The starting design is an 83-residue minibinder that rests two helices against an RNA-binding S4 domain-containing protein from Bacteroidota.

Target sequence: MRIDKYLWCVRLFKTRTMATDACNGGKVKLHGDNVKPARELKVGDTLEMKKGPITRRYRVLAFPNSRVSPKLAEQFVEDITPETEILKLESLKFVSVVRRDPGAGRPTKKDRREMEDFMVDEDDE

Starting binder: QIDEREARRLIRRMRRAMRRFARAAGIPRAQGESFLRQIVESGGEFPPEFERLQDVVQSSDPALRRRLLAVEQAQADFEDLLQ

Computed backbone of the complex, before any changes:
Amino acid sequence: MRIDKYLWCVRLFKTRTMATDACNGGKVKLHGDNVKPARELKVGDTLEMKKGPITRRYRVLAFPNSRVSPKLAEQFVEDITPETEILKLESLKFVSVVRRDPGAGRPTKKDRREMEDFMVDEDDE
Amino acid sequence: QIDEREARRLIRRMRRAMRRFARAAGIPRAQGESFLRQIVESGGEFPPEFERLQDVVQSSDPALRRRLLAVEQAQADFEDLLQ
Repeated sequence: MRIDKYLWCVRLFKTRTMATDACNGGKVKLHGDNVKPARELKVGDTLEMKKGPITRRYRVLAFPNSRVSPKLAEQFVEDITPETEILKLESLKFVSVVRRDPGAGRPTKKDRREMEDFMVDEDDE
Repeated sequence: QIDEREARRLIRRMRRAMRRFARAAGIPRAQGESFLRQIVESGGEFPPEFERLQDVVQSSDPALRRRLLAVEQAQADFEDLLQ
């Protein structure tokens, strides 16, 4: 099964195009290497995915025929993210105080000024 | 009980997105309506022919990909409502 379809089927992405873009943008790695969205997966393959400040890791358990419900997804994918990565996320949540900051508590001087002037929309790109 | 007003709203959004995508992709309007009906009748599943379009559009210009994404987002919201 091609990786972009698999990622969508197991609900790691909300849409097929988002999964494809993540592969093309270098946010998904297979065995440590960037992967084309059409790359065929095998059972037992491990994936790395950048999810904001942390990198999640998944193991391919099986291939669904179509997009599955969230409850069924765990039959096809296993989250094997190291605890050290999870702890990074907990640390970042602790220091973040403003939901509006870009990157969840990673403000720049420019972002801070824009936030003060335009509190409704932080990203114009 | 499913919120039928919300379901109708999501179907209208999906139809609008599909018409815009079909026009941009050079697909006949009737084919776009056929895809919409199949998605609605299946409870949110894309027909295989539409999935082949998804594969092809990946290398298309950004505007066409944005139109496809709008269809996909509307479909995802419709699928979520039915769960």

All structures and binding effects described here are computed predictions, not experimental findings.

On binder helix 3, E51 forms a salt bridge with target K5, D55 pairs with target R2 and R16, and Q54 and Q58 lie against target R16 and T20, respectively. From a loop, binder F46 meets target W8. On helix 4, R65 pairs with target D21, L69 covers target T15 and T17, and E72 lies along target T15 to T17, hydrogen bonding to the last. Farther along, binder A76 and D77 meet target K14, E79 bridges target R11 and R67, and D80 also pairs with R11.

Each step changes the parent sequence, the best binder so far, and only a predicted improvement is carried forward.

## Step 1: Q73->D

The Q73->D change is predicted to be favorable for binding. On helix 4, the glutamine only grazes target T15, whereas aspartate forms a salt bridge with target K14. A second carboxylate beside this lysine, joining binder D77, probably explains the gain. The variant becomes the parent sequence.

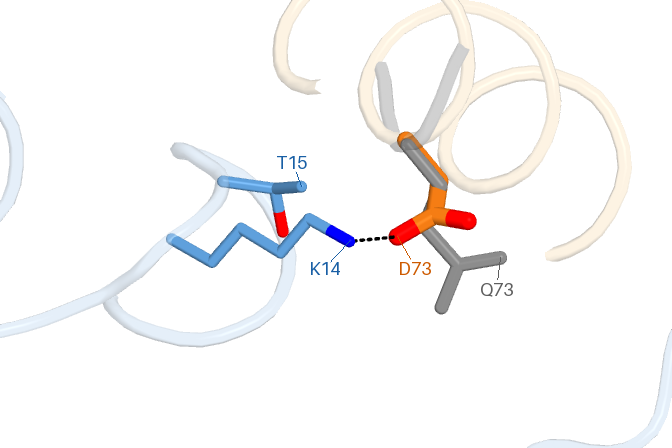
Binder Q73->D near target K14 and T15, with the old side chain gray, the new one orange and target residues blue. Only one of the repeated predictions is pictured each time, with dashes for its possible hydrogen bonds; some don't hold up in repeat predictions, and the text doesn't count them.

## Step 2: R65->H, L68->H, E79->Y

Given R65->H, L68->H and E79->Y, the variant is expected to bind far more weakly than the parent sequence. It cannot be placed reliably on the target. In the parent's helix 4, R65 pairs with target D21, L68 brushes target T17, and E79 bridges target R11 and R67. Mostly neutral replacements would forfeit those salt bridges, though no single change can be blamed.

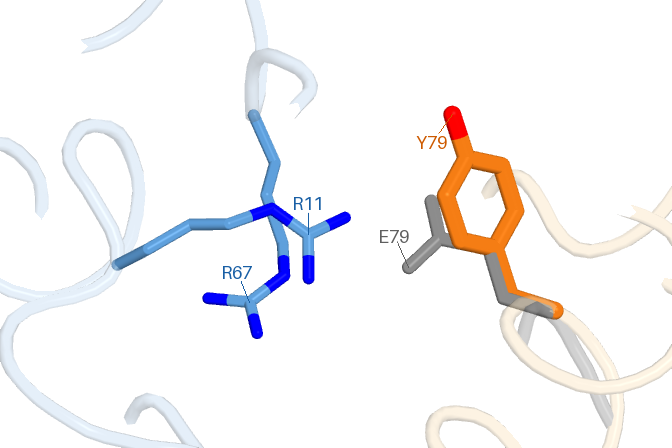
Binder E79->Y, laid onto the parent's pose, with target R11 and R67.

## Step 3: F46->E, E72->K, D77->K

With F46->E, E72->K and D77->K, the model expects greatly diminished binding. No dependable bound arrangement emerges. The variant gives up the ring against target W8, the carboxylate that hydrogen bonds to target T17, and a salt bridge to target K14. Lysines may also be repelled by this basic surface.

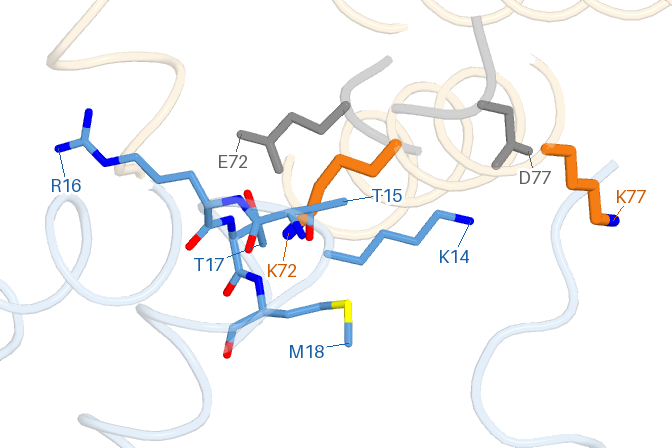
Binder E72->K and D77->K, laid onto the parent's pose, with target K14 through M18.

## Step 4: R66->K, E72->L, D77->Q

The R66->K, E72->L and D77->Q variant shows much poorer predicted binding. Its position on the target is uncertain. Binder R66 has no lasting target contact, so suspicion falls on the other two helix 4 changes. Leucine cannot accept hydrogen bonds from target T17, and glutamine cannot form a salt bridge with target K14.

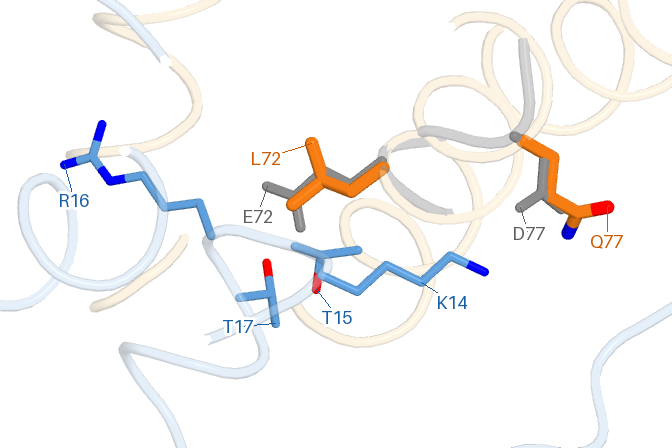
Binder E72->L and D77->Q, laid onto the parent's pose, with target K14 through T17.

## Step 5: R16->Q

The R16->Q variant is predicted to bind about as well as the parent sequence. This is the binder's own R16, on helix 1, where neither side chain keeps a contact with the target. The change is not retained.

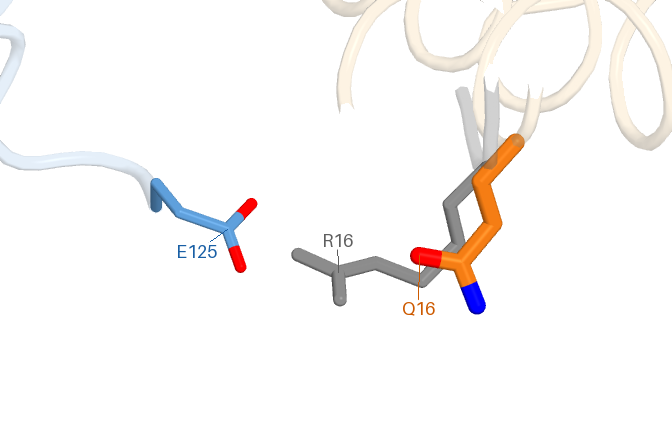
Binder R16->Q with target E125.

## Step 6: E51->Q, Q54->M, D73->L

The prediction for E51->Q, Q54->M and D73->L is a loss of binding. Binder M54 lies against target R16 much as glutamine does, but Q51 loses the salt bridge to target K5, and L73 trades the one to target K14 for contact with T15. Elsewhere, binder E72 gains a hydrogen bond to the target R16 backbone but loses packing against T17, and binder D80 releases target R11. Lost charge pairing is a plausible cause.

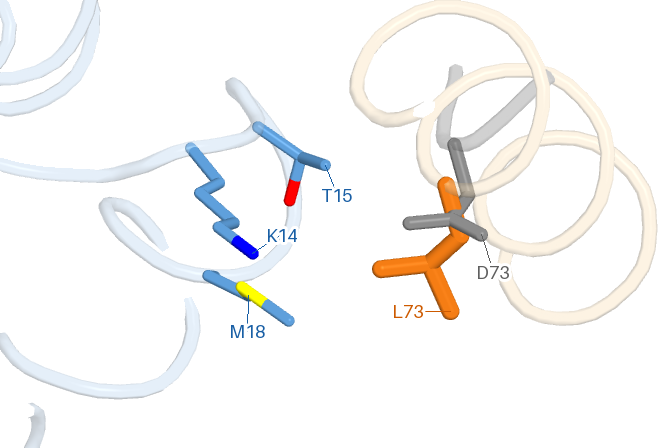
Binder D73->L with target K14, T15 and M18.

## Step 7: E51->Y, V57->A, Q58->V

Together, E51->Y, V57->A and Q58->V are computed to favor binding. All three lie on helix 3. In place of a salt bridge, Y51 spreads its ring against target K5, W8 and S66 and hydrogen bonds to the backbone of target R67, while binder Q54 gains contact with W8. Binder V58 still rests on target T20 but lacks the glutamine's hydrogen bonds to R2 and T20. Position 57 has no stable contact before or after.

The salt bridges from binder D55 to target R2 and binder D80 to target R11 disappear, as does packing between binder E72 and target T17. The tyrosine's broad contact may outweigh these losses, although this step does not isolate it. All three changes enter the parent sequence.

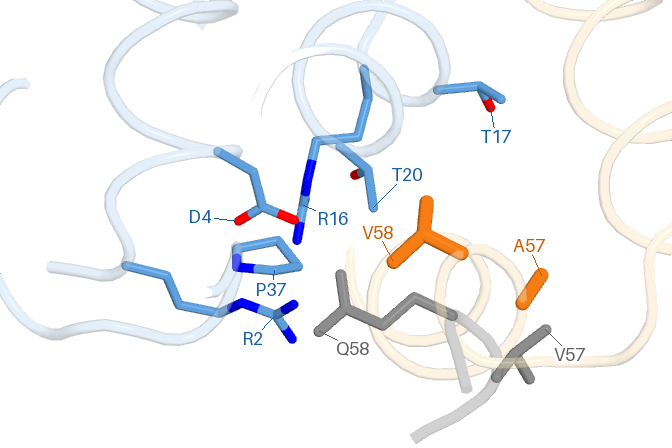
Binder Q58->V and V57->A with target R2, R16, T17 and T20.

## Step 8: Y51->I

Given Y51->I, binding is expected to fall short of the parent's. Isoleucine only skims target K5, losing the ring's packing and the hydrogen bond to target R67. Binder Q54 also leaves target W8, though binder E72 settles back against target T17. Hydrophobicity alone appears insufficient at position 51.

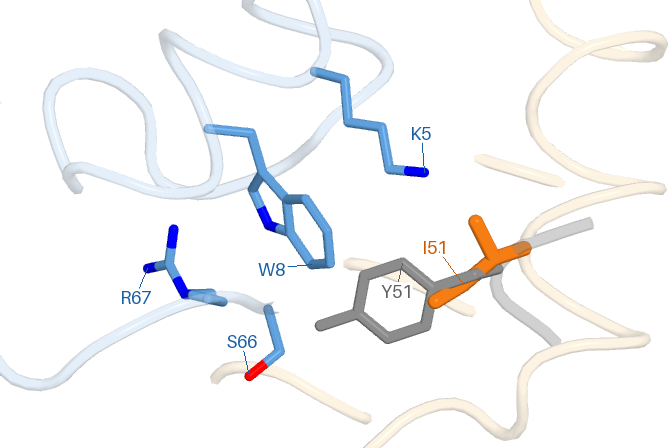
Binder Y51->I with target K5, W8, S66 and R67.

## Step 9: D77->L

For D77->L, the model expects diminished binding. This helix 4 aspartate pairs with target K14 but also sits near the like charge of target D117. Leucine engages neither, and binder D73 and A76 lose their hold on K14 too. Undoing this cluster seems to cost more than is recovered from relieved repulsion or a new salt bridge between binder D55 and target K5.

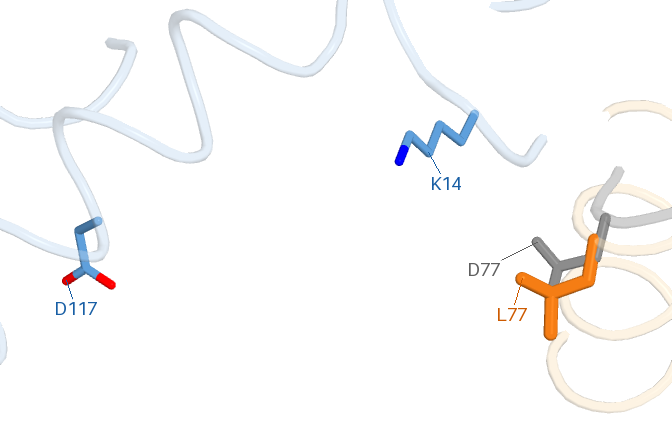
Binder D77->L with target K14 and D117.

## Step 10: E45->A, R52->K, S60->G

The E45->A, R52->K and S60->G variant shows better modelled binding. Binder positions 45 and 60 lie in loops and 52 on helix 3, and none touches the target consistently before or after. The contacts therefore do not explain the gain. The three changes are carried forward.

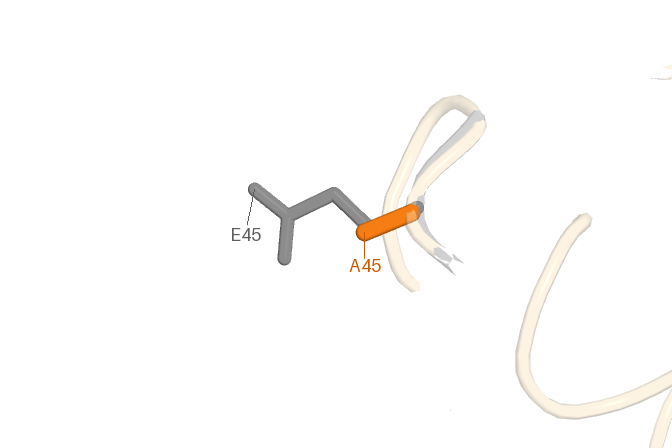
Binder E45->A, with no target residue near enough to be drawn.

## Step 11: Y51->M

The Y51->M variant is predicted to bind less tightly than the parent sequence. The binder shifts, and methionine makes only glancing contacts with target W8, R16, N65 and S66. Binder Q54 again loses target W8. A flexible chain apparently cannot replace a flat ring tipped with a hydroxyl group.

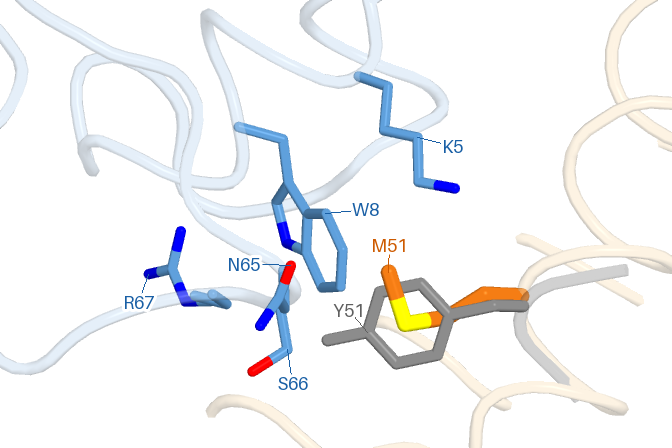
Binder Y51->M with target K5, W8, N65, S66 and R67.

## Step 12: Y51->Q

The computed result for Y51->Q is a large loss of binding. Glutamine hydrogen bonds to target K5 but reproduces none of the tyrosine's packing. The binder moves, and its Q54 leaves both target W8 and R16. Binder D55 regains target R2 and binder E72 lies against target T17 again, but these contacts seem a poor exchange for the ring.

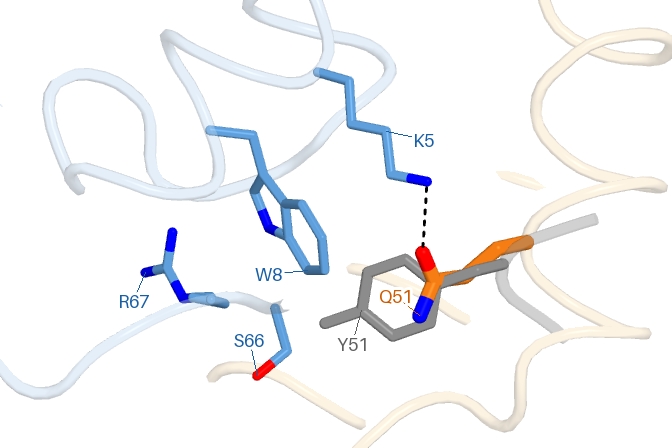
Binder Y51->Q with target K5, W8, S66 and R67.

## Step 13: D55->N

The D55->N change is predicted to be unfavorable for binding. On helix 3, the salt bridge to target R16 becomes a hydrogen bond. Because asparagine is nearly the same shape as aspartate, the comparison suggests that the charge itself matters.

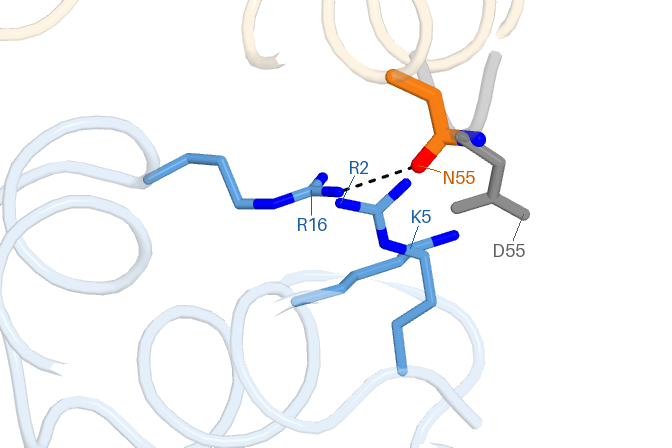
Binder D55->N with target R2, K5 and R16.

## Step 14: V58->E, L69->Y, E79->D

With V58->E, L69->Y and E79->D, expected binding falls far below the parent's. No trustworthy complex is obtained. Glutamate puts a charge where valine meets target T20, tyrosine adds bulk against target T15 and T17, and aspartate shortens the reach toward target R11 and R67. This step alone cannot separate their effects.

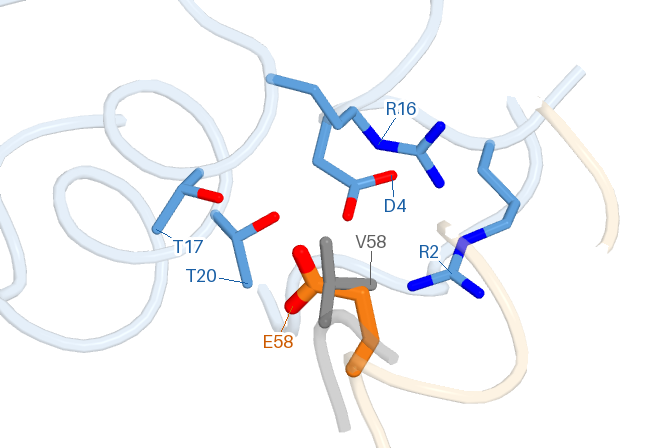
Binder V58->E, laid onto the parent's pose, with target R2, D4, R16, T17 and T20.

## Step 15: E79->Q

Given E79->Q, the model anticipates weaker binding. The neutral amide only brushes target R11 and R67, where glutamate forms salt bridges with both. The binder shifts, and its Y51 loses the hydrogen bond to the R67 backbone. A hydrogen bond from binder Q54 to target R16 and a salt bridge from binder D80 to target R11 form but apparently do not compensate.

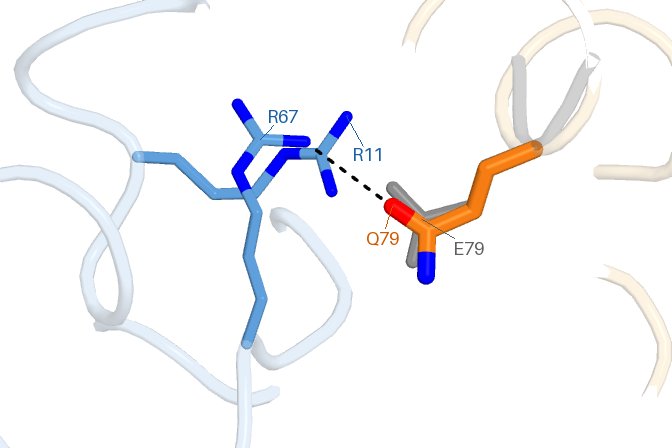
Binder E79->Q, with the parent laid onto the new pose, beside target R11 and R67.

## Step 16: Q54->F, R65->K, A76->L

The Q54->F, R65->K and A76->L variant shows far poorer computed binding. How it would sit is unresolved. Larger side chains might crowd target W8 and R16 at binder position 54 and target K14 at position 76, while lysine may pair with target D21 less well than arginine does. Any of these could contribute.

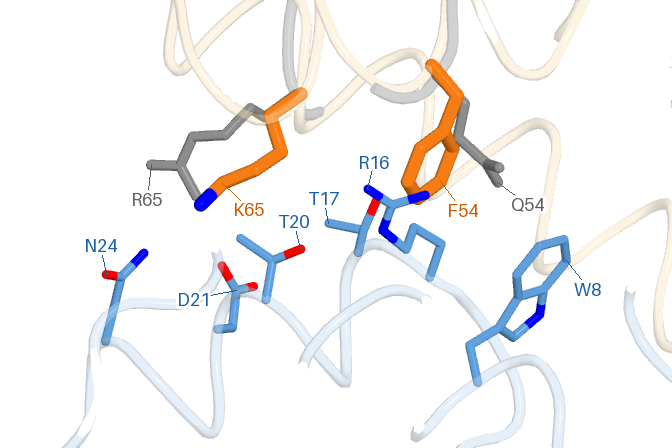
Binder Q54->F and R65->K, laid onto the parent's pose, with target W8, R16 and D21.

## Step 17: E79->D

The E79->D variant should, by prediction, bind about as tightly as the parent sequence. Aspartate keeps the salt bridges to target R11 and R67, and binder D80 also pairs with R11. Set beside E79->Q, this suggests that charge matters more than length here, and that E79->D alone does not account for step 14. The parent keeps E79.

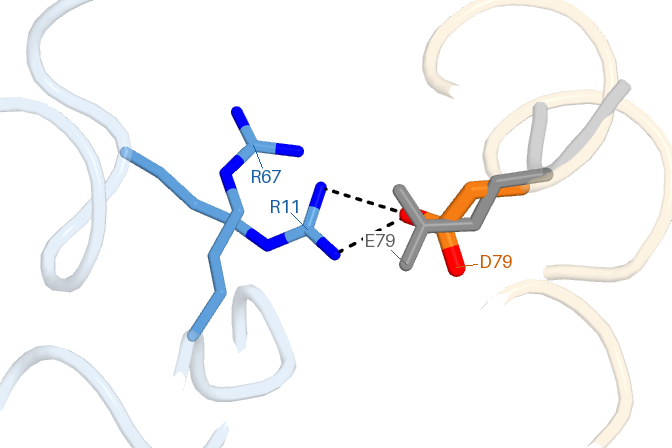
Binder E79->D with target R11 and R67.

## Step 18: V58->P, L69->S, A76->L

The prediction for V58->P, L69->S and A76->L is a large drop in binding. The variant finds no convincing placement. Proline may distort helix 3 beside target T20, serine offers little nonpolar surface to target T15 and T17, and leucine may crowd target K14. A76->L also appears in step 16, but neither step tests it alone.

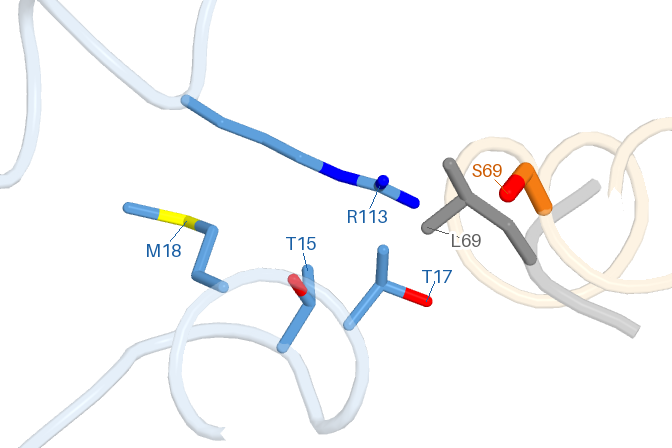
Binder L69->S with target T15, T17, M18 and R113.

## Step 19: F46->Q, D55->R, E79->A

In combination, F46->Q, D55->R and E79->A are modelled as strongly unfavorable for binding. The new contacts cannot be assigned with confidence. The changes remove the ring beside target W8, set a positive charge opposite target R16, and delete the carboxylate between target R11 and R67. Steps 13 and 15 suggest that losing either acid is already costly.

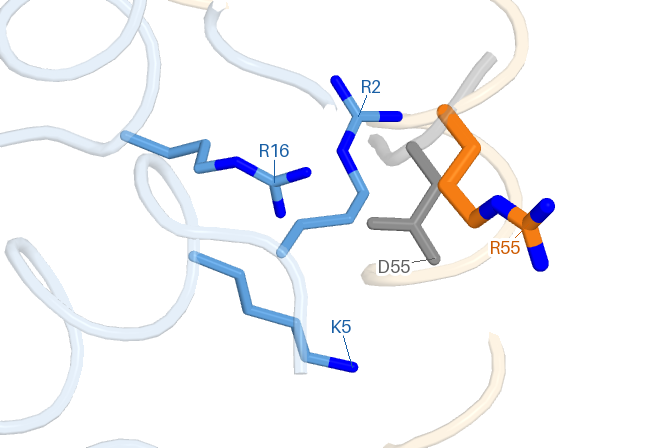
Binder D55->R, laid onto the parent's pose, with target R2, K5 and R16.

## The resulting design

The best design is the one from step 10, which carries E45->A, E51->Y, R52->K, V57->A, Q58->V, S60->G and Q73->D. It is predicted to bind far better than the starting design, and its interface is modelled with confidence.

Final binder: QIDEREARRLIRRMRRAMRRFARAAGIPRAQGESFLRQIVESGGAFPPEFYKLQDVAVSGDPALRRRLLAVEDAQADFEDLLQ

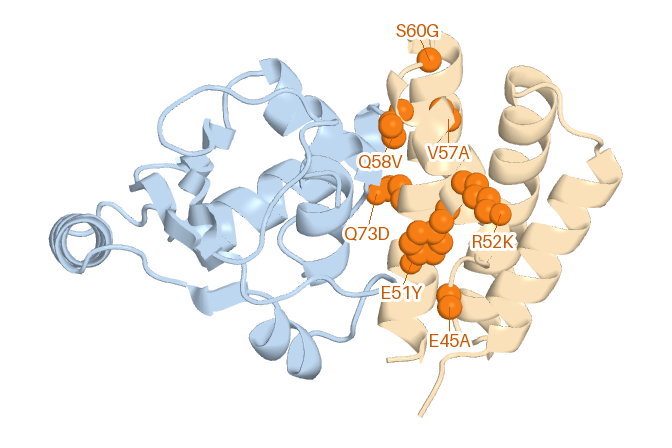
The final complex, with the target pale blue, the binder pale orange and side chains that differ from the start as orange spheres.

The predictions favor a binder that meets this basic surface with well-placed acids: D55 against target R16, D73 and D77 around target K14, and either glutamate or aspartate at 79 between target R11 and R67. They also favor tyrosine at 51, lying against target K5, W8 and S66 and hydrogen bonding to the R67 backbone. Single changes support each of these preferences.

The evidence is less direct for binder positions altered only in groups. It points toward keeping aromatic F46 on target W8, Q54 against target W8 and R16, basic R65 opposite target D21, and E72 as a hydrogen bond acceptor for target T17. Nonpolar V58, L69 and A76 complete the binder's packing. The changes to avoid are neutralizing or reversing the acids at 55, 73, 77 and 79, replacing Y51 with an aliphatic or amide side chain, and combining changes that disturb several established contacts at once.